# A nanobody against a phage helix-turn-helix domain

The starting design is a 122-residue nanobody that sits against the helices and adjoining loops of a helix-turn-helix DNA binding domain protein from unclassified Caudoviricetes. All structures and binding effects here are computed predictions, not laboratory measurements.

Target: MTGESVITDEQLDEWEAQNVHRGNKAAAPILRELTPEQRTVAVAEAHTRMNLSAGWNYSGAVWQAVQDLKAGRTPCLDAAADYRKRENERTGR

Starting nanobody: QVQLVESGGGSVQAGGSLRLSCAASGSTSSILQIGWYRQAPGKQRELVAAIMPFGLLDYADFVKGRFTISRDNAKNTVYLQMNSLKPEDTAVYYCKAEAPDEEDDDDHEDYWGQGTQVTVSS

A model of the two together, with the target as the first chain:
């Protein structure tokens, strides 16, 4: 994830207004607790978690990302980065 | 449920441009993420560009500013503007959306289009 913009209050409002799925919609208020920069990190962490394991709804993944950020952690992003590092060493990249 | 239809593929000389379109229909207001993947013969399908939740953009490293993903919400259509095309960009390009499989279901699934061929000649 490079070159991402921040997630503003306006973007949260638009998401909440446009998304009809209750679980997707509920992510916006959860992110409101964070700064715009932290929201970008939380969204990336949540999406990575959903890619790594089945059974997560979006608001649940976002909630977990917020808790992890408050603890100074991004376990799913760290795991994805570690995997890429090992793949790069294996292929000489 | 989401249906995706790609268009805009074709043949072009190296250095040329193409614009791919992905028209989404169905439960489009429940889409979390939508974007483009490609698959060349004998290779695995790989991310090209995606629009993530809240409008964040994700580009693969090989894009290096040559491609731009964008969205027209009024038309439920996602675009991939591809410039400075190279022979190594030759592949089938697929549109993918991540969305719940039912309106009241919390689980998300991947929905894929049929793919559109892009061929770049030397």
């Amino acid at each position: 994830m490079t070159g991402e913009s921040v997630i503003t209050d306006e973007q949260l409002d638009e998401w909440e207004a446009q998304n009809v799925h209750r679980g997707n919609k509920a992510a916006a208020p959860i992110l409101r607790e964070l700064t715009p920069e932290q929201r970008t990190v939380a969204v990336a962490e949540a999406h990575t978690r959903m890619n790594l394991s089945a059974g997560w709804n979006y608001s649940g993944a976002v909630w977990q990302a917020v808790q992890d950020l408050k603890a100074g952690r991004t376990p799913c992003l760290d795991a994805a980065a570690d995997y890429r590092k090992r793949e790069n060493e294996r292929t000489g990249r | 449920q989401v249906q995706l239809v790609e268009s805009g593929g074709g043949s072009v000389q190296a250095g040329g441009s193409l614009r791919l379109s992905c028209a989404a229909s169905g439960s489009t207001s429940s889409i979390l993420q939508i974007g483009w993947y490609r698959q060349a013969p004998g290779k695995q399908r790989e991310l090209v560009a995606a629009i993530m939740p809240f409008g964040l953009l994700d580009y693969a490293d090989f894009v290096k500013g040559r491609f731009t993903i964008s969205r027209d919400n009024a038309k439920n259509t996602v675009y991939l503007q591809m410039n400075s095309l190279k022979p190594e960009d030759t592949a089938v390009y697929y549109c993918k959306a991540e969305a719940p499989d039912e309106e009241d279901d919390d689980d998300h699934e991947d929905y894929w289009g049929q793919g559109t061929q892009v061929t770049v000649s030397s």

Residues are numbered sequentially along each chain, not by an antibody scheme. The nanobody's CDR1 and CDR2 lie against a largely nonpolar surface that includes target I7, W15, V43, M50 and Y58, while CDR3 reaches target H21, N24 and N57. Each step makes one substitution in the nanobody and is compared with the parent, the best design up to that point.

## The nonpolar face under CDR1 and CDR2

Changing L to A at position 32 is predicted to be severely damaging. In the parent, this CDR1 leucine rests against target W15, N24, M50 and Y58. With alanine, no reliable binding pose emerges, probably because a methyl group cannot fill the space among them.

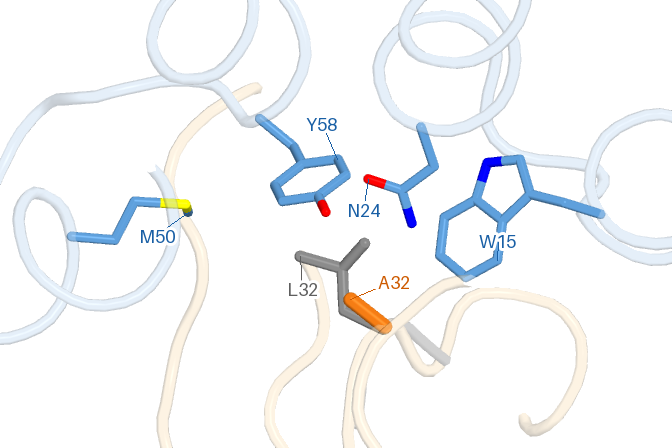
L to A at position 32 beside target W15, N24, M50 and Y58, with the old side chain gray, the new one orange and the target's residues blue. In every panel, a dashed line is a polar contact in that particular model; the discussion ignores those that don't recur across predictions.

In CDR2, L to A at position 56 comes out behind in the prediction. Leucine covers target E4, I7, T40 and V43, whereas alanine keeps no consistent contact and seems too short for the patch. CDR1 also loses its backbone hydrogen bond to target V20.

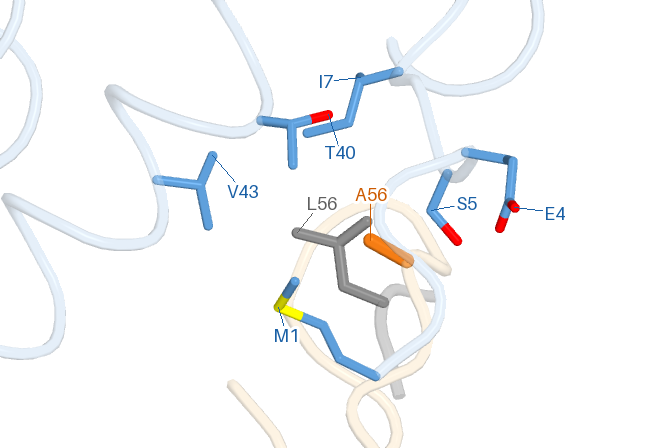
L to A at position 56, with target E4, I7, T40 and V43.

L to R at position 56 falls far behind in the prediction, and the complex cannot be modelled with confidence. Target E4 might look like a partner for arginine, but the likely cost is pushing a charge against target I7 and V43.

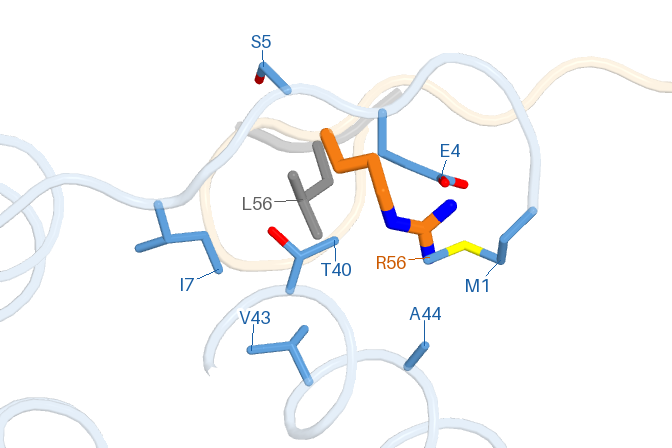
L to R at position 56, laid onto the parent's pose, with target E4, I7, T40 and V43.

Substituting F to R at position 54 is predicted to be highly damaging. The CDR2 phenylalanine nestles among target I7, L12, W15, L31, V43 and Y58, with its backbone hydrogen-bonded to target Q11. Arginine yields no dependable pose, as one might expect from burying a charge in a greasy pocket.

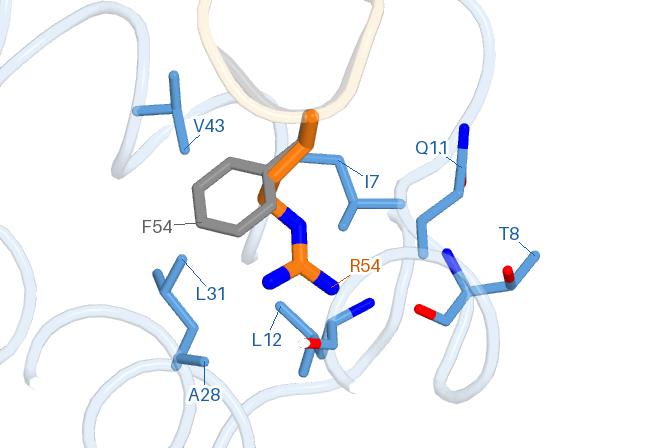
F to R at position 54, laid onto the parent's pose, with target I7, Q11, L12, L31 and V43.

## CDR3 and the target's loops

D to Y at position 106 is predicted to be tolerated, with no real change. Aspartate leans on target N57, and tyrosine only grazes target G55, W56 and N57, apparently finding no pocket. A few contacts fade elsewhere, and the parent stays.

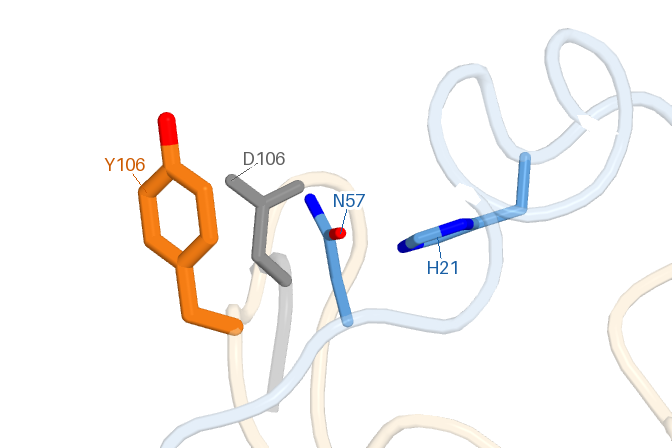
D to Y at position 106, with target H21 and N57.

H to Y at position 108 comes out ahead in the prediction and is carried forward. Histidine hydrogen-bonds to target N24 and touches M50. Tyrosine does the same, but also lies against target N57 and Y58 and hydrogen-bonds to the backbone of Y58. A longer ring with a polar tip seems to suit this mixed surface. Nearby, nanobody D105 gains a salt bridge to target R22.

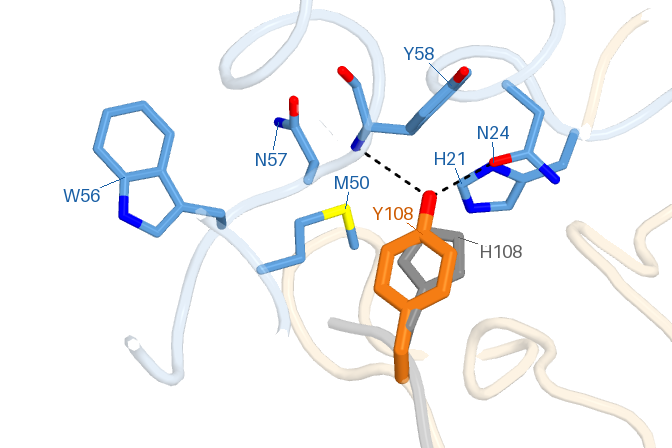
H to Y at position 108, with target N24, M50, N57 and Y58.

## Around CDR2 and CDR3

The prediction puts L to F at position 56 behind the new parent. Leucine here touches target M1, I7, T40 and V43, but phenylalanine keeps only T40, and the salt bridge to target R22 goes too. Together with alanine and arginine, this suggests a patch that selects for shape as well as nonpolar character.

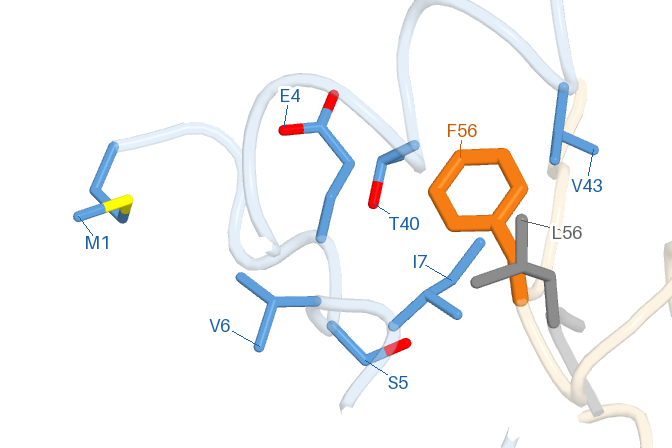
L to F at position 56, with target M1, I7, T40 and V43.

Lengthening D to E at position 105 leaves the prediction about level, so it is tolerated but not adopted. Glutamate still touches target H21 and makes a backbone hydrogen bond to it, but drops the salt bridge to target R22. That charge pair therefore looks dispensable.

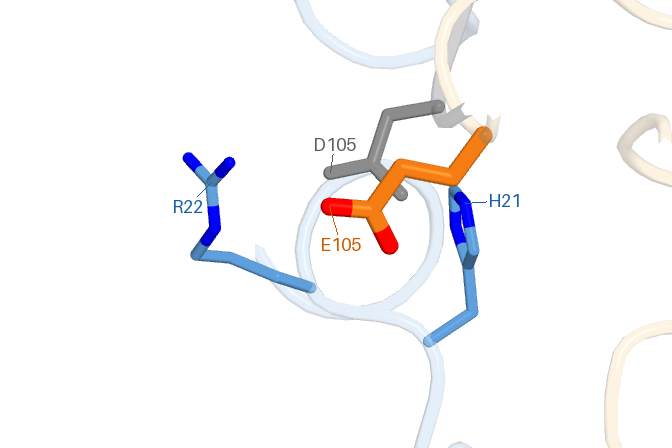
D to E at position 105, with target H21 and R22.

P to S at position 53 is predicted to be very damaging in this parent. The CDR2 proline sits against target W15 and Y58, and the serine variant has no trustworthy pose. Serine is more flexible and more polar, but without a pose the cause remains open.

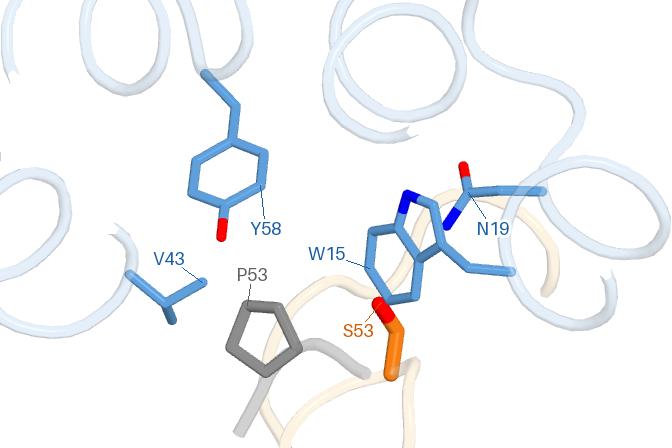
P to S at position 53, laid onto the parent's pose, with target W15, V43 and Y58.

## The surface around target M50

Going from Y to L at position 108 comes out behind in the prediction. Leucine retains target M50 but gives up the hydrogen bonds to target N24 and the Y58 backbone, along with the packing against N57 and Y58. Nonpolar bulk alone does not appear to replace tyrosine's reach and hydroxyl.

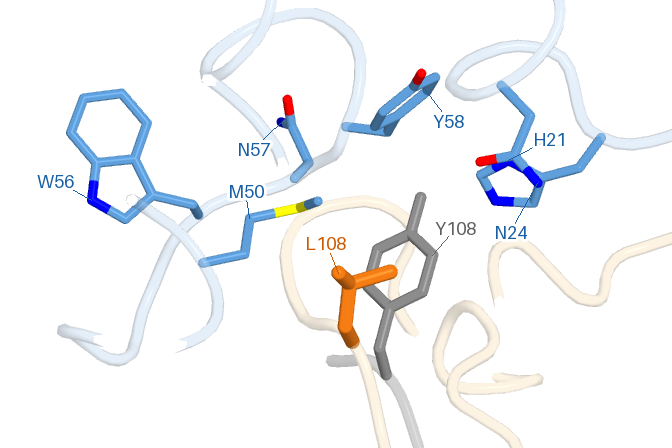
Y to L at position 108, with target N24, M50, N57 and Y58.

L to W at position 32 is predicted to be damaging. Tryptophan keeps target M50 and Y58 but loses leucine's contact with W15, and nanobody S29 slips off target V20. The site seems to need a medium-sized side chain, with alanine too small and tryptophan too bulky to seat well.

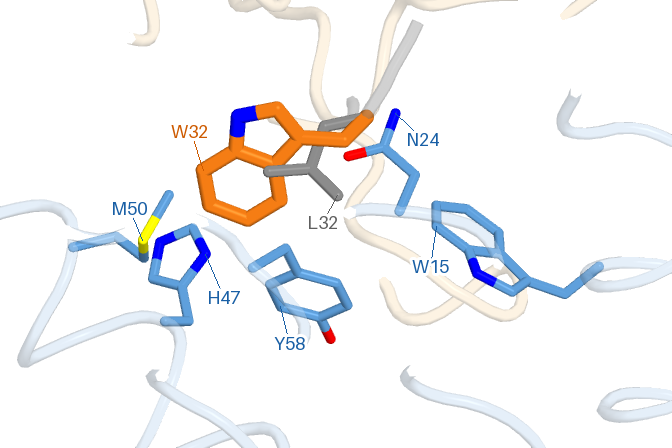
L to W at position 32, with target W15, M50 and Y58.

In CDR3, E to L at position 98 is predicted to be advantageous and joins the parent. Glutamate only brushes target H47 and M50, while leucine settles against M50, plausibly a better match for methionine than a charge is. Other contacts shift as well. Nanobody P53 trades target Y58 for H47, and framework E46 forms a salt bridge with target R93, although this brings R93 near the nanobody's like-charged R38.

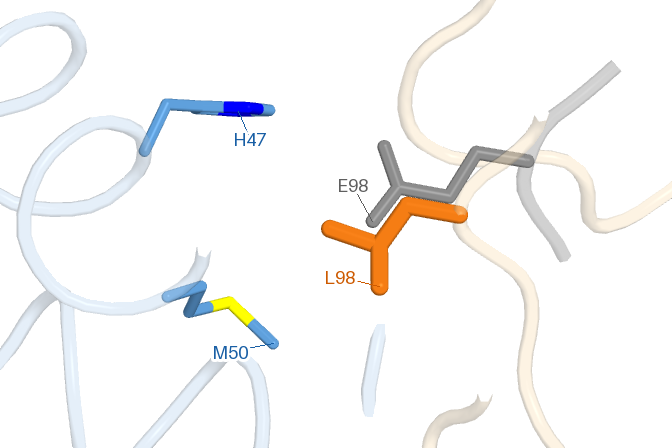
E to L at position 98, with target H47 and M50.

## Along CDR2

M to S at position 52 comes out behind in the prediction. Methionine spans target M1 and H47, but serine reaches only H47, and nanobody Q33 loses its hydrogen bond to that histidine. The longer side chain may both cover surface and support its neighbor.

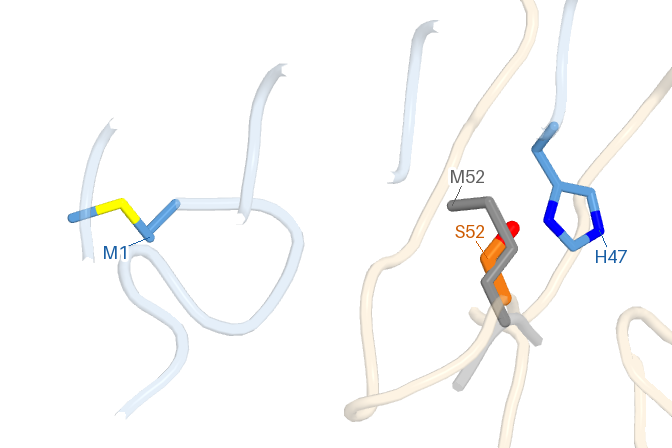
M to S at position 52, with target M1 and H47.

Swapping F to L at position 54 is predicted to be damaging. Leucine still meets target I7, Q11, L12 and W15, but no longer reaches L31 or V43, and the backbone hydrogen bond to target Q11 disappears. The pocket evidently accepts a nonpolar residue more readily than arginine, yet seems to need the ring to fill it.

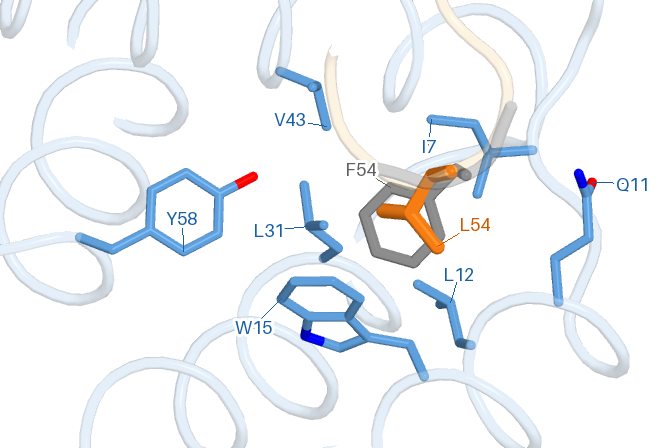
F to L at position 54, with target I7, Q11, L12, W15, L31 and V43.

With L to T at position 57, the design comes out ahead in the prediction and becomes the parent. Both residues pair backbone to backbone with target T2, and threonine adds a side-chain hydrogen bond to T2's backbone. That may help, though changes elsewhere could also matter: framework D61 gains a hydrogen bond to target N88, while nanobody K96 loses one to target N51.

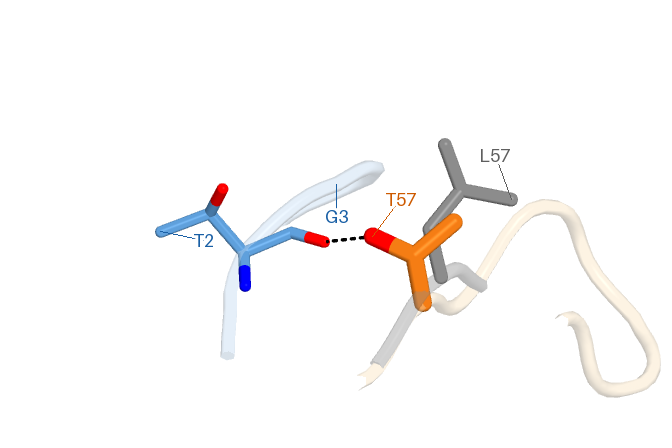
L to T at position 57, with target T2 and G3.

## Near target H47 and M50

L to P at position 98 lands far behind in the prediction. Where leucine presses on target M50, proline hardly reaches M50 or N51, and nanobody Y108 loses touch with target Y58. Proline restricts the backbone and lacks an amide hydrogen, so it may distort the base of CDR3.

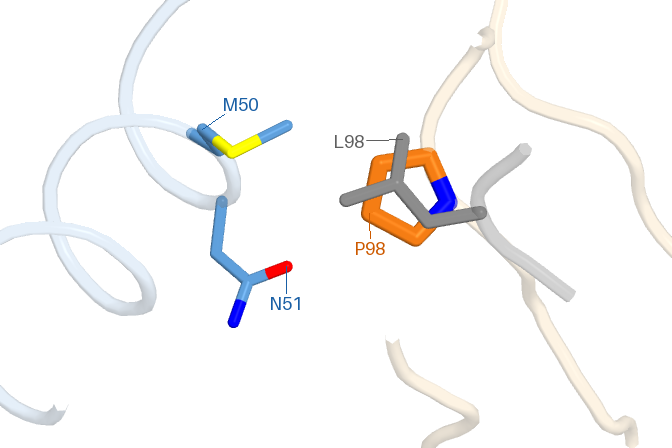
L to P at position 98, with target M50 and N51.

P to S at position 53, now in a parent carrying L98 and T57, is predicted to be advantageous and is kept. Proline touches target W15 and H47. Serine keeps W15, adds target Y58, and hydrogen-bonds to both H47 and Y58. Its backbone also bonds to H47, where an amide hydrogen, absent from proline, could be useful.

This reverses the earlier result for the same substitution. The intervening substitutions may have positioned CDR2 to use these bonds, since position 53 moved into contact with target H47 when L98 arrived. Neither is tested separately with serine, so the credit cannot be assigned.

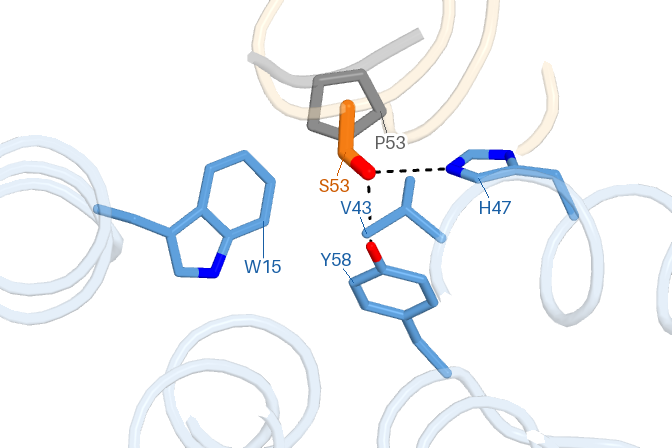
P to S at position 53, with target W15, H47 and Y58.

## The rim of the interface

In CDR1, S to K at position 29 is predicted to be tolerated, making little difference, and is not retained. Serine by now only skims target N19 and V20. Lysine lies against V20, but this peripheral contact seems to add little.

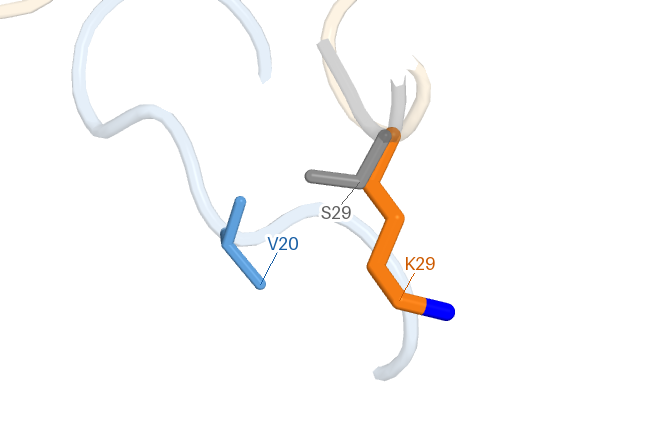
S to K at position 29, with target V20.

T to K at position 57 is predicted to be tolerated, neither ahead nor behind, so threonine stays. In this parent, threonine no longer bonds to target T2, and either residue merely grazes target M1. Nanobody L56 loses target I7 without an evident penalty. The earlier bond to T2 thus looks like no lasting anchor.

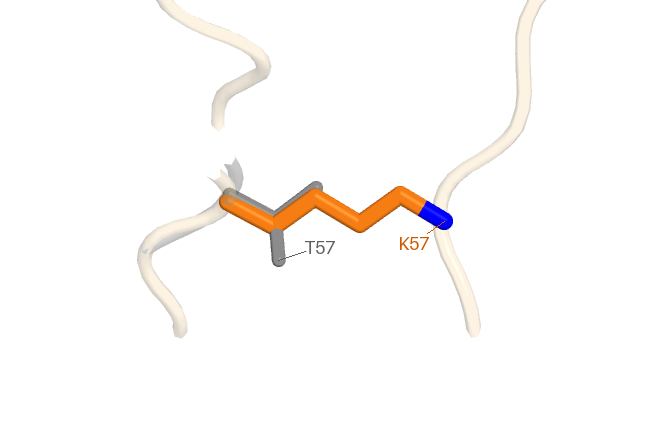
T to K at position 57, with no target residue close enough to be drawn.

## What this target wants

The best design combines H to Y at position 108, E to L at position 98, L to T at position 57 and P to S at position 53. It comes out far ahead of the start in the prediction, with a confidently modelled interface.

Final nanobody: QVQLVESGGGSVQAGGSLRLSCAASGSTSSILQIGWYRQAPGKQRELVAAIMSFGLTDYADFVKGRFTISRDNAKNTVYLQMNSLKPEDTAVYYCKALAPDEEDDDDYEDYWGQGTQVTVSS

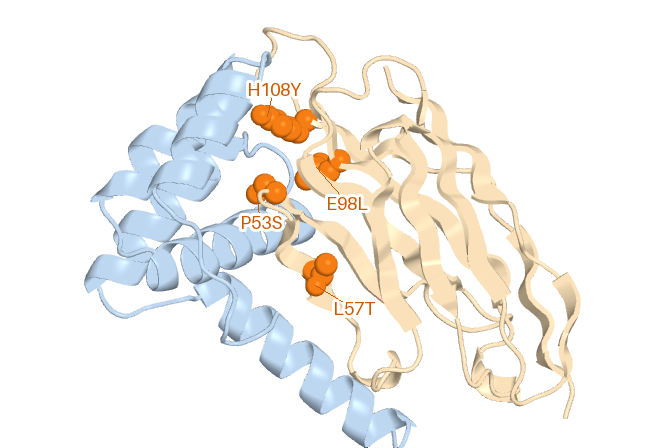
The final complex, with the target pale blue, the nanobody pale orange and the side chains that differ from the start as orange spheres.

The predictions favor a closely fitted nonpolar core. On the nanobody, that means phenylalanine at 54 in the pocket lined by target L12, W15 and L31, leucine at 32 against target W15, M50 and Y58, and leucine at 56 over target I7, T40 and V43. Methionine at 52 beside target H47 and leucine at 98 on target M50 extend this core.

Around it, they favor side chains that both pack and hydrogen-bond: tyrosine at 108 toward target N24 and Y58, and serine at 53 toward target H47 and Y58, the latter only with L98 and T57 in place. Threonine is preferred to leucine at 57, though lysine does about as well in the final design. Positions 29, 105 and 106 are indifferent to the substitutions tried.

The predictions argue against arginine at 54 or 56, smaller residues at 32, 52, 54 or 56, large rings at 32 or 56, leucine at 108 and proline at 98.